# Nanobody mutations against an Actinophytocola hemerythrin-like domain-containing protein

Target, the hemerythrin-like domain-containing protein from Actinophytocola (possibly one domain of it): MNDRLTAFGNQLIESHIRLRELLARLRDGTYTGVDLATHCLTFCAVLTAHHSAEDDEGFPVLAQHFPELRAVLTELKHDHRQVAEVLDRLKDVPTMDVVTAERELDTLAALLETHLVYEEKKLVAALNQLAPTHEEARALANAVTLSQP

Starting nanobody, numbered sequentially along the chain: EVQLVESGGGVVQPGGSLRLSCAASGFTFSDYNMYWYRQAAGIERELIAAIFYDGQTVYVDSVKGRFTISRDNSENTMYLQMNSLRAEDTGLYYCARRGPRRNRRRYRFGRTYSWGQGTLVTVSS

This is the structural model for those sequences.
């Protein structure tokens, strides 16, 4: 029996709130110059790890327990590839001019917002209903929590 | 001055189609991501689709498979092809571009969008 604070769907929502907040700070002028590049690269690493844990660990568990979600999970993995293309370009943020960096961050924000809304709509209830094995619970925990920022 | 002018709205029956256009001027159109937003009565404007400077697209779930966003950079125009229209698609449709950074206290007021005037789509039986 999972209490509400430890339910995997609720943890995913909390992680996504944190991702949205971090991205908003990159876009609202909180950071400039070297600080912008540093925090942007850190965010990109956190987001990459989150999507990798979803693709490699969490989604396989969901696909096994909820075969009806397999098409949704395929769509979500495609979204992750689109995001990864932008993150790959953002590796160059230390040498980008500010207009280029803003455009890439705006692209990332649109991709991520549509992706996170869809993922939450489709997966949160299933994640909260799941009764996983110990091994599955570890995989899900990796997928729904963020790496150290 | 940035100008965005939407057109193509109208009244259509459920299941019908409309094609919206957004004519842009006052900026280098091909350098910018472009957006369609929709506003139903009593609701905040919501993003429905975006087309990026590199041509990639994104859609919210409620319009996937029914709407297609496109751009013609040579004509400085963005389009939204809307098929299989439903009553809930009724609303005022805006094209948008992200606005420039405010230089007063760098981001104190945040960045705004540049908006068109909107074009009304009514889906009624």
């Amino acid at each position: 029996m999972n209490d509400r604070l430890t339910a995997f769907g609720n943890q995913l929502i909390e992680s996504h709130i944190r991702l949205r907040e971090l991205l908003a700070r990159l876009r609202d002028g909180t950071y400039t110059g070297v600080d912008l590049a540093t925090h942007c690269l850190t965010f990109c690493a956190v987001l990459t790890a989150h999507h990798s844990a979803e693709d490699d660990e969490g989604f396989p568990v969901l696909a096994q327990h909820f075969p009806e979600l397999r098409a949704v999970l395929t769509e979500l993995k495609h979204d992750h590839r689109q995001v990864a293309e932008v993150l790959d370009r953002l590796k160059d943020v230390p040498t980008m001019d500010v207009v280029t960096a803003e455009r890439e961050l705006d692209t990332l924000a649109a991709l991520l917002e549509t992706h996170l809304v869809y993922e939450e709509k489709k997966l949160v209830a299933a994640l909260n209903q799941l009764a996983p094995t110990h091994e599955e619970a570890r995989a899900l925990a990796n997928a729904v929590t963020l790496s150290q920022p | 001055e940035v100008q965005l002018v939407e057109s193509g709205g109208g009244v259509v029956q459920p299941g019908g189609s409309l094609r919206l256009s957004c004519a842009a001027s006052g900026f280098t159109f091909s350098d910018y991501n472009m957006y369609w937003y929709r506003q139903a009565a009593g609701i905040e404007r919501e993003l429905i689709a975006a087309i990026f400077y590199d041509g990639q697209t994104v859609y919210v779930d409620s319009v996937k498979g029914r709407f297609t966003i496109s751009r013609d950079n040579s004509e400085n125009t963005m389009y939204l092809q809307m098929n299989s229209l439903r009553a809930e698609d009724t609303g005022l449709y805006y094209c948008a571009r992200r606005g420039p950074r405010r230089n007063r206290r760098r981001y104190r007021f945040g960045r705004t969008y540049s908006w068109g005037q909107g074009t009304l789509v009514t889906v009624s039986s």

Every structure and effect on binding described here was computed rather than measured.

## F52→A/R98→K

Changing F52 in the nanobody's CDR2 to alanine and R98 in CDR3 to lysine made the modelled interaction much weaker. F52 had rested against target T107, A110 and L111, while R98 had formed a salt bridge with target D106. The variant could not be placed reliably, and the effects of its two mutations could not be separated. The starting design remained the reference, meaning the best design so far.

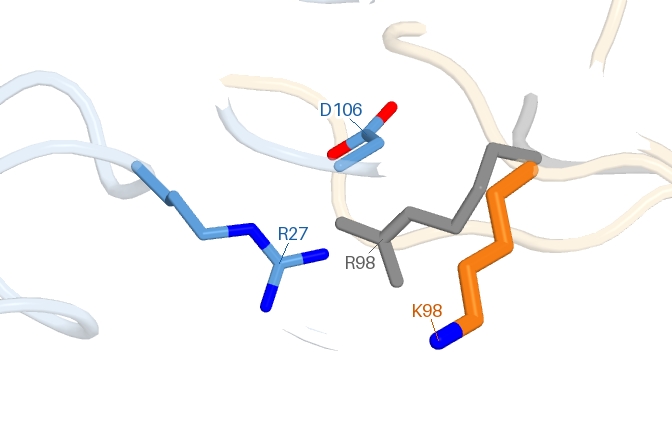
R98→K laid onto the starting pose, with the old side chain in gray, the new one in orange, and target R27 and D106 in blue. Each close-up shows one of several predicted models, with close polar atoms joined by dashes; only those that persist from model to model count as bonds in the text.

## Y53→H/Y107→H

Histidines in place of binder Y53 (CDR2) and Y107 (CDR3) were predicted to diminish binding sharply. Y53 had hydrogen-bonded to target R89 and E104 and lain against target R103 and E104, and Y107 had hydrogen-bonded to target E102. The shorter histidines may not have reached these partners, but the variant's placement was too uncertain to tell.

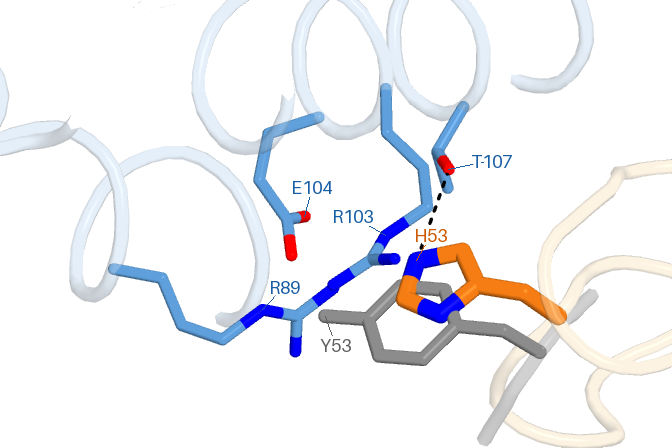
Y53→H with target R89, R103, E104 and T107.

## N33→F

With phenylalanine replacing N33 in CDR1, the modelled interaction became far weaker, and no dependable binding mode emerged. The asparagine had made a hydrogen bond to target T107. A phenyl ring cannot supply that bond and may also have been too bulky for the site.

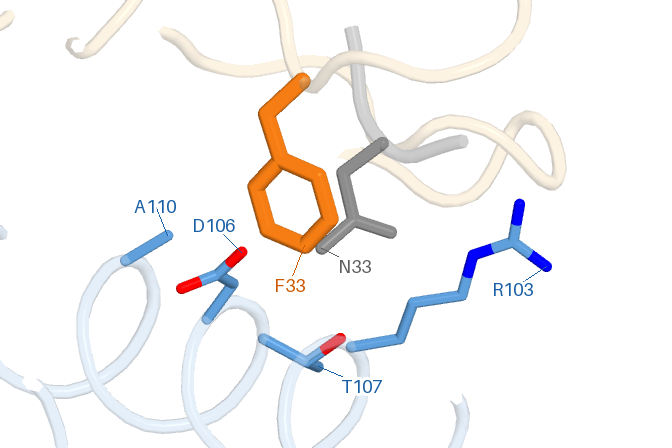
N33→F with target R103, D106, T107 and A110.

## Q56→M

Methionine in place of Q56 in CDR2 was predicted to boost binding. The glutamine's hydrogen bond to target E85 gave way to packing against target Q82 and L111, suggesting that a flexible nonpolar chain suited the surface beside that leucine. In CDR3, binder F109 gained contact with target L36 and binder G110 made a backbone hydrogen bond to target E102, while binder R101 lost its packing and salt bridge with that glutamate. This variant became the reference.

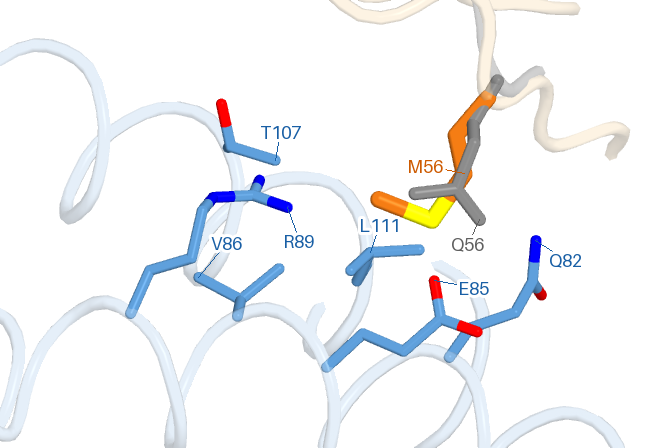
Q56→M with target Q82, E85, V86, R89, T107 and L111.

## F52→L/R108→P

The modelled interaction grew stronger when F52 in CDR2 became leucine and R108 in CDR3 became proline. L52 kept the packing against target T107 and L111, though not A110. Binder R108 had had no consistent partner, and the proline only grazed target R27.

The nanobody also shifted. Its D31 and R101 gained salt bridges to target R103 and E102, respectively, its M56 reached target E85, and its R98 moved away from the positive target R27. The recent contacts of binder F109 and G110 disappeared. The benefit may have come from this repositioning, and neither mutation could be credited alone. Both were carried into the new reference.

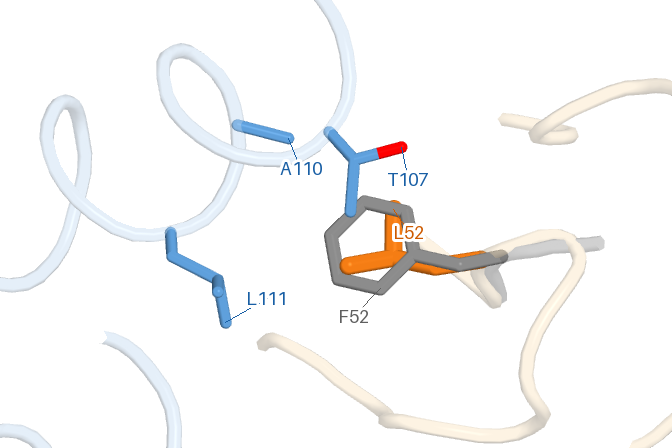
F52→L with target T107, A110 and L111.

## G99→E

Putting glutamate at G99 in CDR3 strengthened the modelled interaction. The glycine had made no lasting contact, and the glutamate merely brushed target E102, so direct contacts did not explain the gain. Nearby, binder R101 exchanged its salt bridge with target E102 for a hydrogen bond from its own backbone, and also bonded to the backbone of target D28. Binder R98 again lay near target R27. Replacing a flexible glycine may have favored a different loop shape. This variant became the reference.

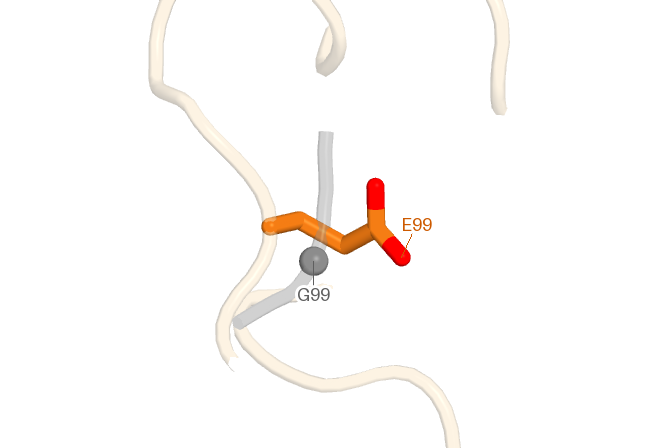
G99→E, with no target residue close enough to be drawn.

## E99→H/R101→T

This pair of CDR3 mutations was predicted to diminish binding, and the reference was kept. Binder H99 lacked even the glutamate's glancing contact. Binder R101 had packed against and hydrogen-bonded to target D28 and E102, whereas threonine offered only a hydrogen bond to the backbone of target R27. Losing arginine's reach was a plausible cause, although either mutation could have contributed.

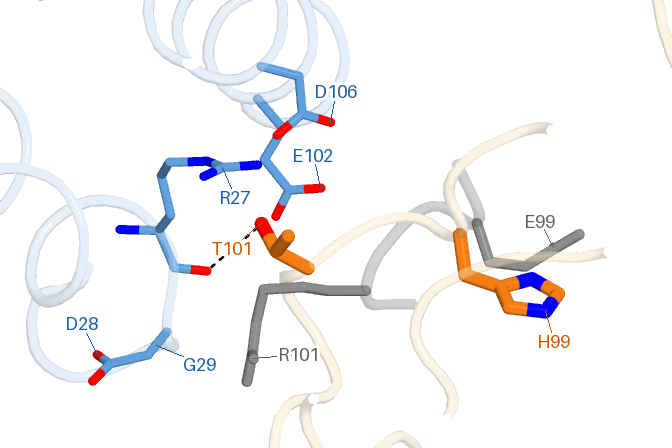
E99→H/R101→T with target R27, D28, G29, E102 and D106.

## D54→E

Lengthening D54 in CDR2 to glutamate left the modelled interaction much weaker. The salt bridge to target R89 survived, but binder M56 lost contact with target L111, and binder R101 lost its bond to the backbone of target D28. Charge alone was apparently insufficient, and accommodating the extra methylene may have disturbed the fit elsewhere.

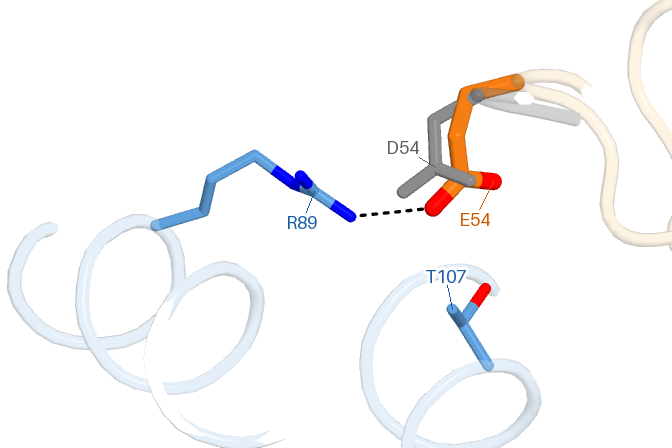
D54→E with target R89 and T107.

## R101→P

Predicted binding fell when proline replaced R101 in CDR3. Proline still lay against target E102, but the backbone hydrogen bond to that residue and the contacts with target D28 were gone. This was consistent with proline having neither a backbone NH nor a long side chain that donates hydrogen bonds.

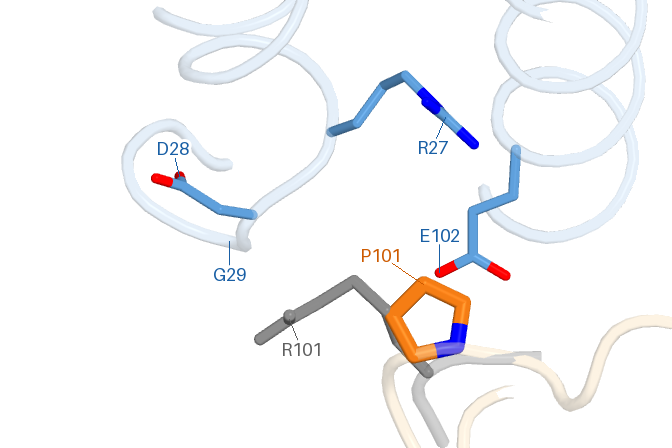
R101→P with target R27, D28, G29 and E102.

## V58→E

Glutamate at V58 in CDR2 was predicted to diminish binding severely, and the nanobody's position became uncertain. The valine had nestled against target L111 and T114. A carboxylate is costly to remove from water, which probably made it a poor match for this uncharged patch.

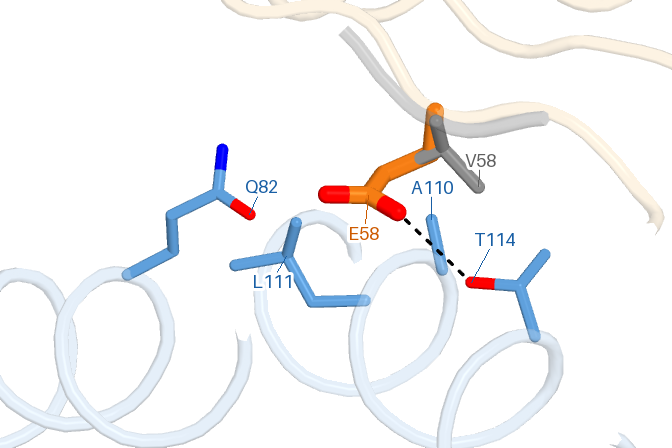
V58→E with target Q82, A110, L111 and T114.

## L52→A

The modelled interaction became far weaker when L52 in CDR2 was shortened to alanine. Leucine had packed against target T107 and L111, while alanine scarcely reached the threonine. Binder R101 also lost its bond to target D28. New hydrogen bonds, from binder N33 to the backbone of target R103 and from the backbone of binder T57 to target Q82, did not compensate. The position seemed to need more nonpolar bulk than a methyl group.

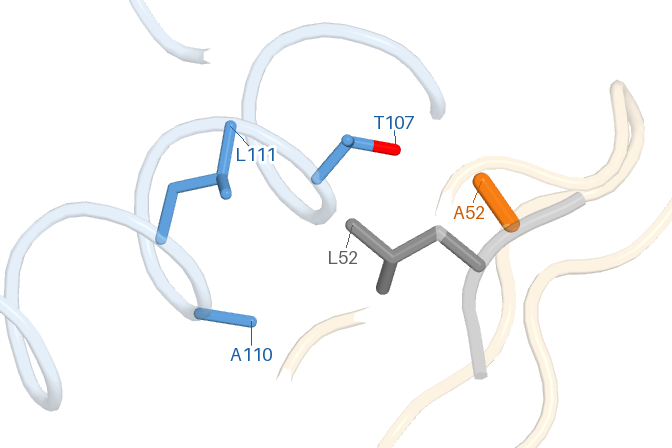
L52→A with target T107, A110 and L111.

## N33→L

Exchanging N33 in CDR1 for leucine greatly diminished predicted binding and yielded no trustworthy complex. Leucine is close to asparagine in size but cannot reproduce its hydrogen bond to target T107. This suggested that polarity mattered here, beyond any crowding by the earlier phenylalanine.

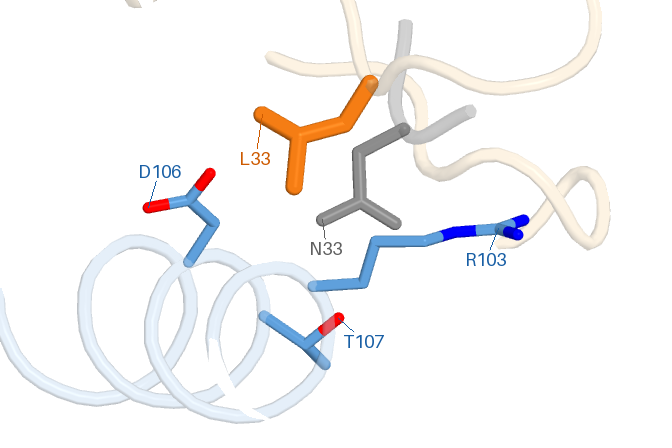
N33→L with target R103, D106 and T107.

## L52→H

Histidine at L52 in CDR2 made the modelled interaction much weaker, leaving the binding mode unresolved. Phenylalanine and leucine had both fitted against target T107 and L111, so a ring as such was unlikely to be the obstacle. Histidine's polarity was the likelier problem.

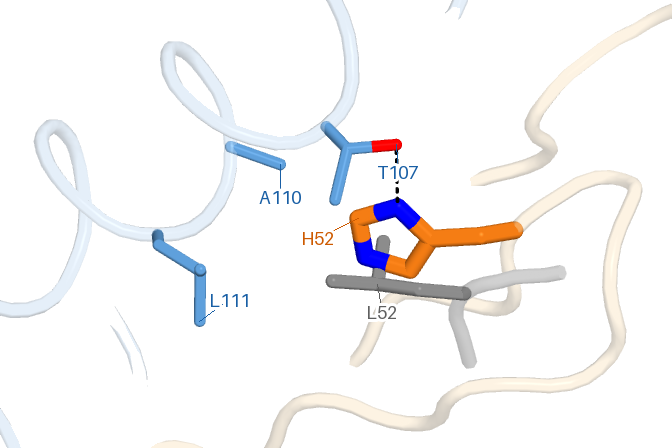
L52→H with target T107, A110 and L111.

## Y53→Q

A large drop in predicted binding followed the change of Y53 in CDR2 to glutamine, and the variant had no reliable placement. Glutamine can form hydrogen bonds, but it probably could not both link target R89 and E104 and cover target R103 as the longer, aromatic tyrosine had.

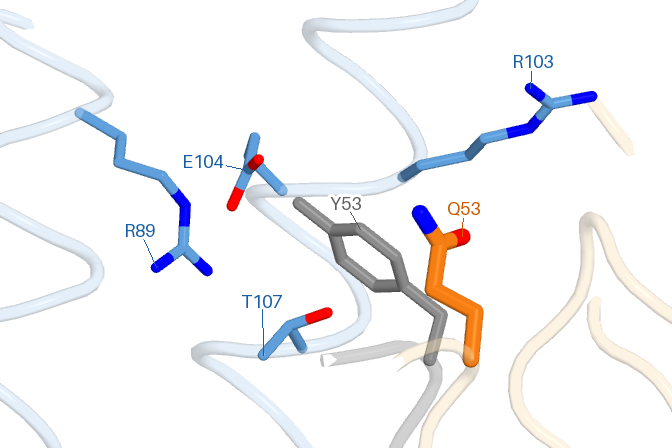
Y53→Q with target R89, R103, E104 and T107.

## Y53→W

With tryptophan at the same CDR2 position, the modelled interaction was far weaker than in the reference. The indole stayed against target R103 and hydrogen-bonded to target T107, but tyrosine's bonds to target R89 and E104 were lost. Binder R101 also stopped packing against target E102. An aromatic ring alone appeared insufficient, pointing to a role for the tyrosine hydroxyl.

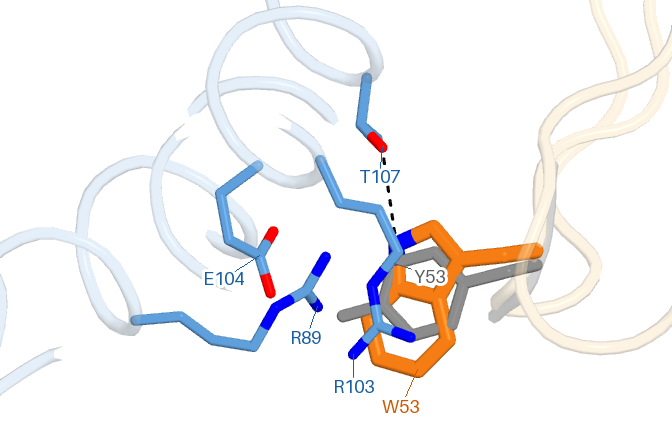
Y53→W with target R89, R103, E104 and T107.

## D54→G

Glycine in place of D54 in CDR2 was predicted to diminish binding greatly. The salt bridge to target R89 vanished, and glycine found no regular partner. Binder M56 lost contact with target E85, while binder R98 came to rest against target R27. Together with D54→E, this suggested that both the charge and the length of aspartate mattered.

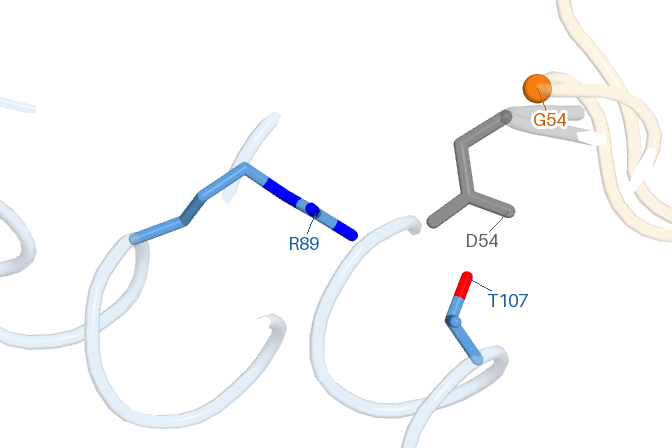
D54→G with target R89 and T107.

## R98→K

Lysine at R98 in CDR3 left predicted binding essentially unchanged, and the reference was retained. Lysine packed against target D106 without arginine's salt bridge, and its positive charge still sat near target R27. That bridge therefore seemed dispensable. In hindsight, F52→A was the likelier cause of the loss in F52→A/R98→K, although the surrounding sequence differed.

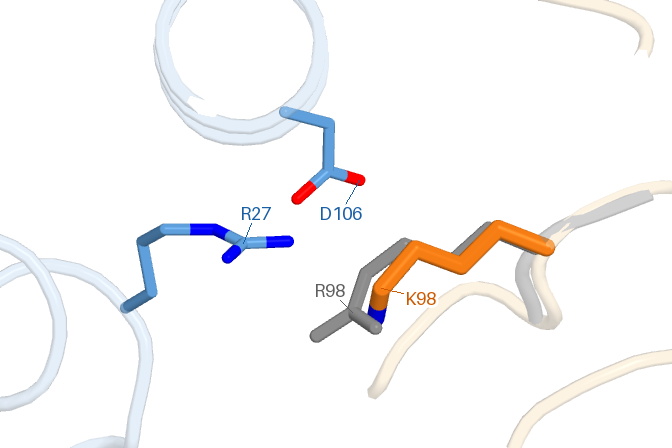
R98→K with target R27 and D106.

## N33→S

The modelled interaction weakened greatly when N33 in CDR1 became serine, and the variant could not be positioned with confidence. Serine is polar but shorter, and may have failed to reproduce asparagine's hydrogen bond to target T107. With phenylalanine and leucine also disfavored, the site appeared to depend on the amide's particular geometry.

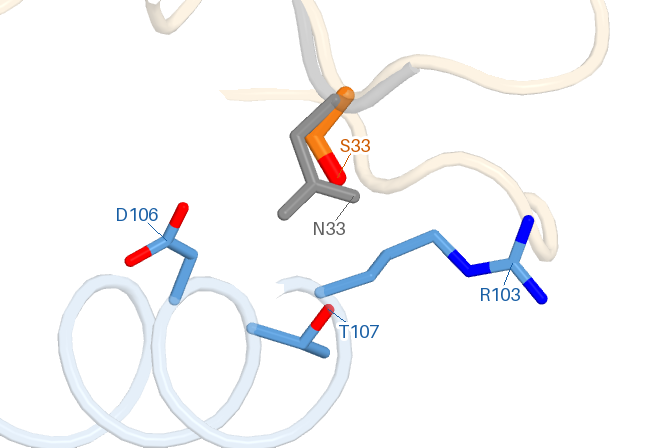
N33→S laid onto the reference pose, with target R103, D106 and T107.

## Q56→M/F52→L/R108→P/G99→E

The best design overall carried these four mutations. Its modelled interaction was much stronger than that of the starting nanobody, and its interface was predicted with confidence.

Final sequence: EVQLVESGGGVVQPGGSLRLSCAASGFTFSDYNMYWYRQAAGIERELIAAILYDGMTVYVDSVKGRFTISRDNSENTMYLQMNSLRAEDTGLYYCARREPRRNRRRYPFGRTYSWGQGTLVTVSS

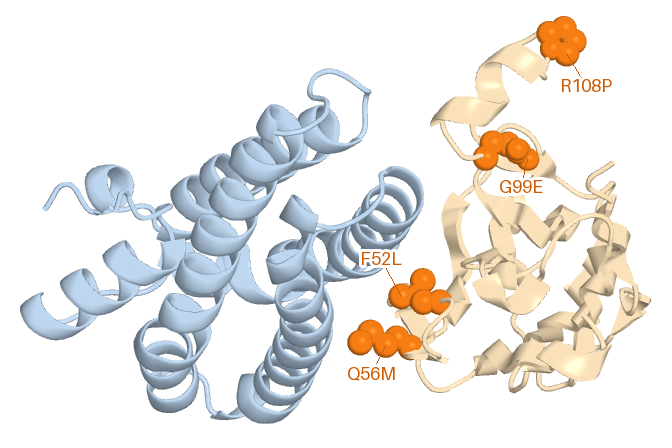
The whole final complex, with the target in pale blue, the binder in pale orange and the side chains that differ from the start as orange spheres.

## What the predictions favored for this target

Much of the modelled interface rested on CDR2. The predictions favored nonpolar side chains around target L111: leucine at binder position 52, methionine at 56 and valine at 58. Beside them, they favored closely fitted polar groups, with binder Y53 bonding to target R89 and E104, binder D54 pairing with target R89, and N33 in CDR1 bonding to target T107.

In CDR3, the favored residues were glutamate at 99 and arginine at 101, the latter spanning target D28 and E102, while position 98 accepted arginine or lysine. Binder P108 was never assessed alone. Also untested were the contacts of binder D31 with target R103, binder R102 with target V99, and framework D61 with target Y118 and K121.

The predictions argued against a small or polar residue at binder position 52, a negative charge at 58 and proline at 101. They also argued against replacing binder N33, Y53 or D54, where even chemically similar substitutes made the modelled interaction much weaker.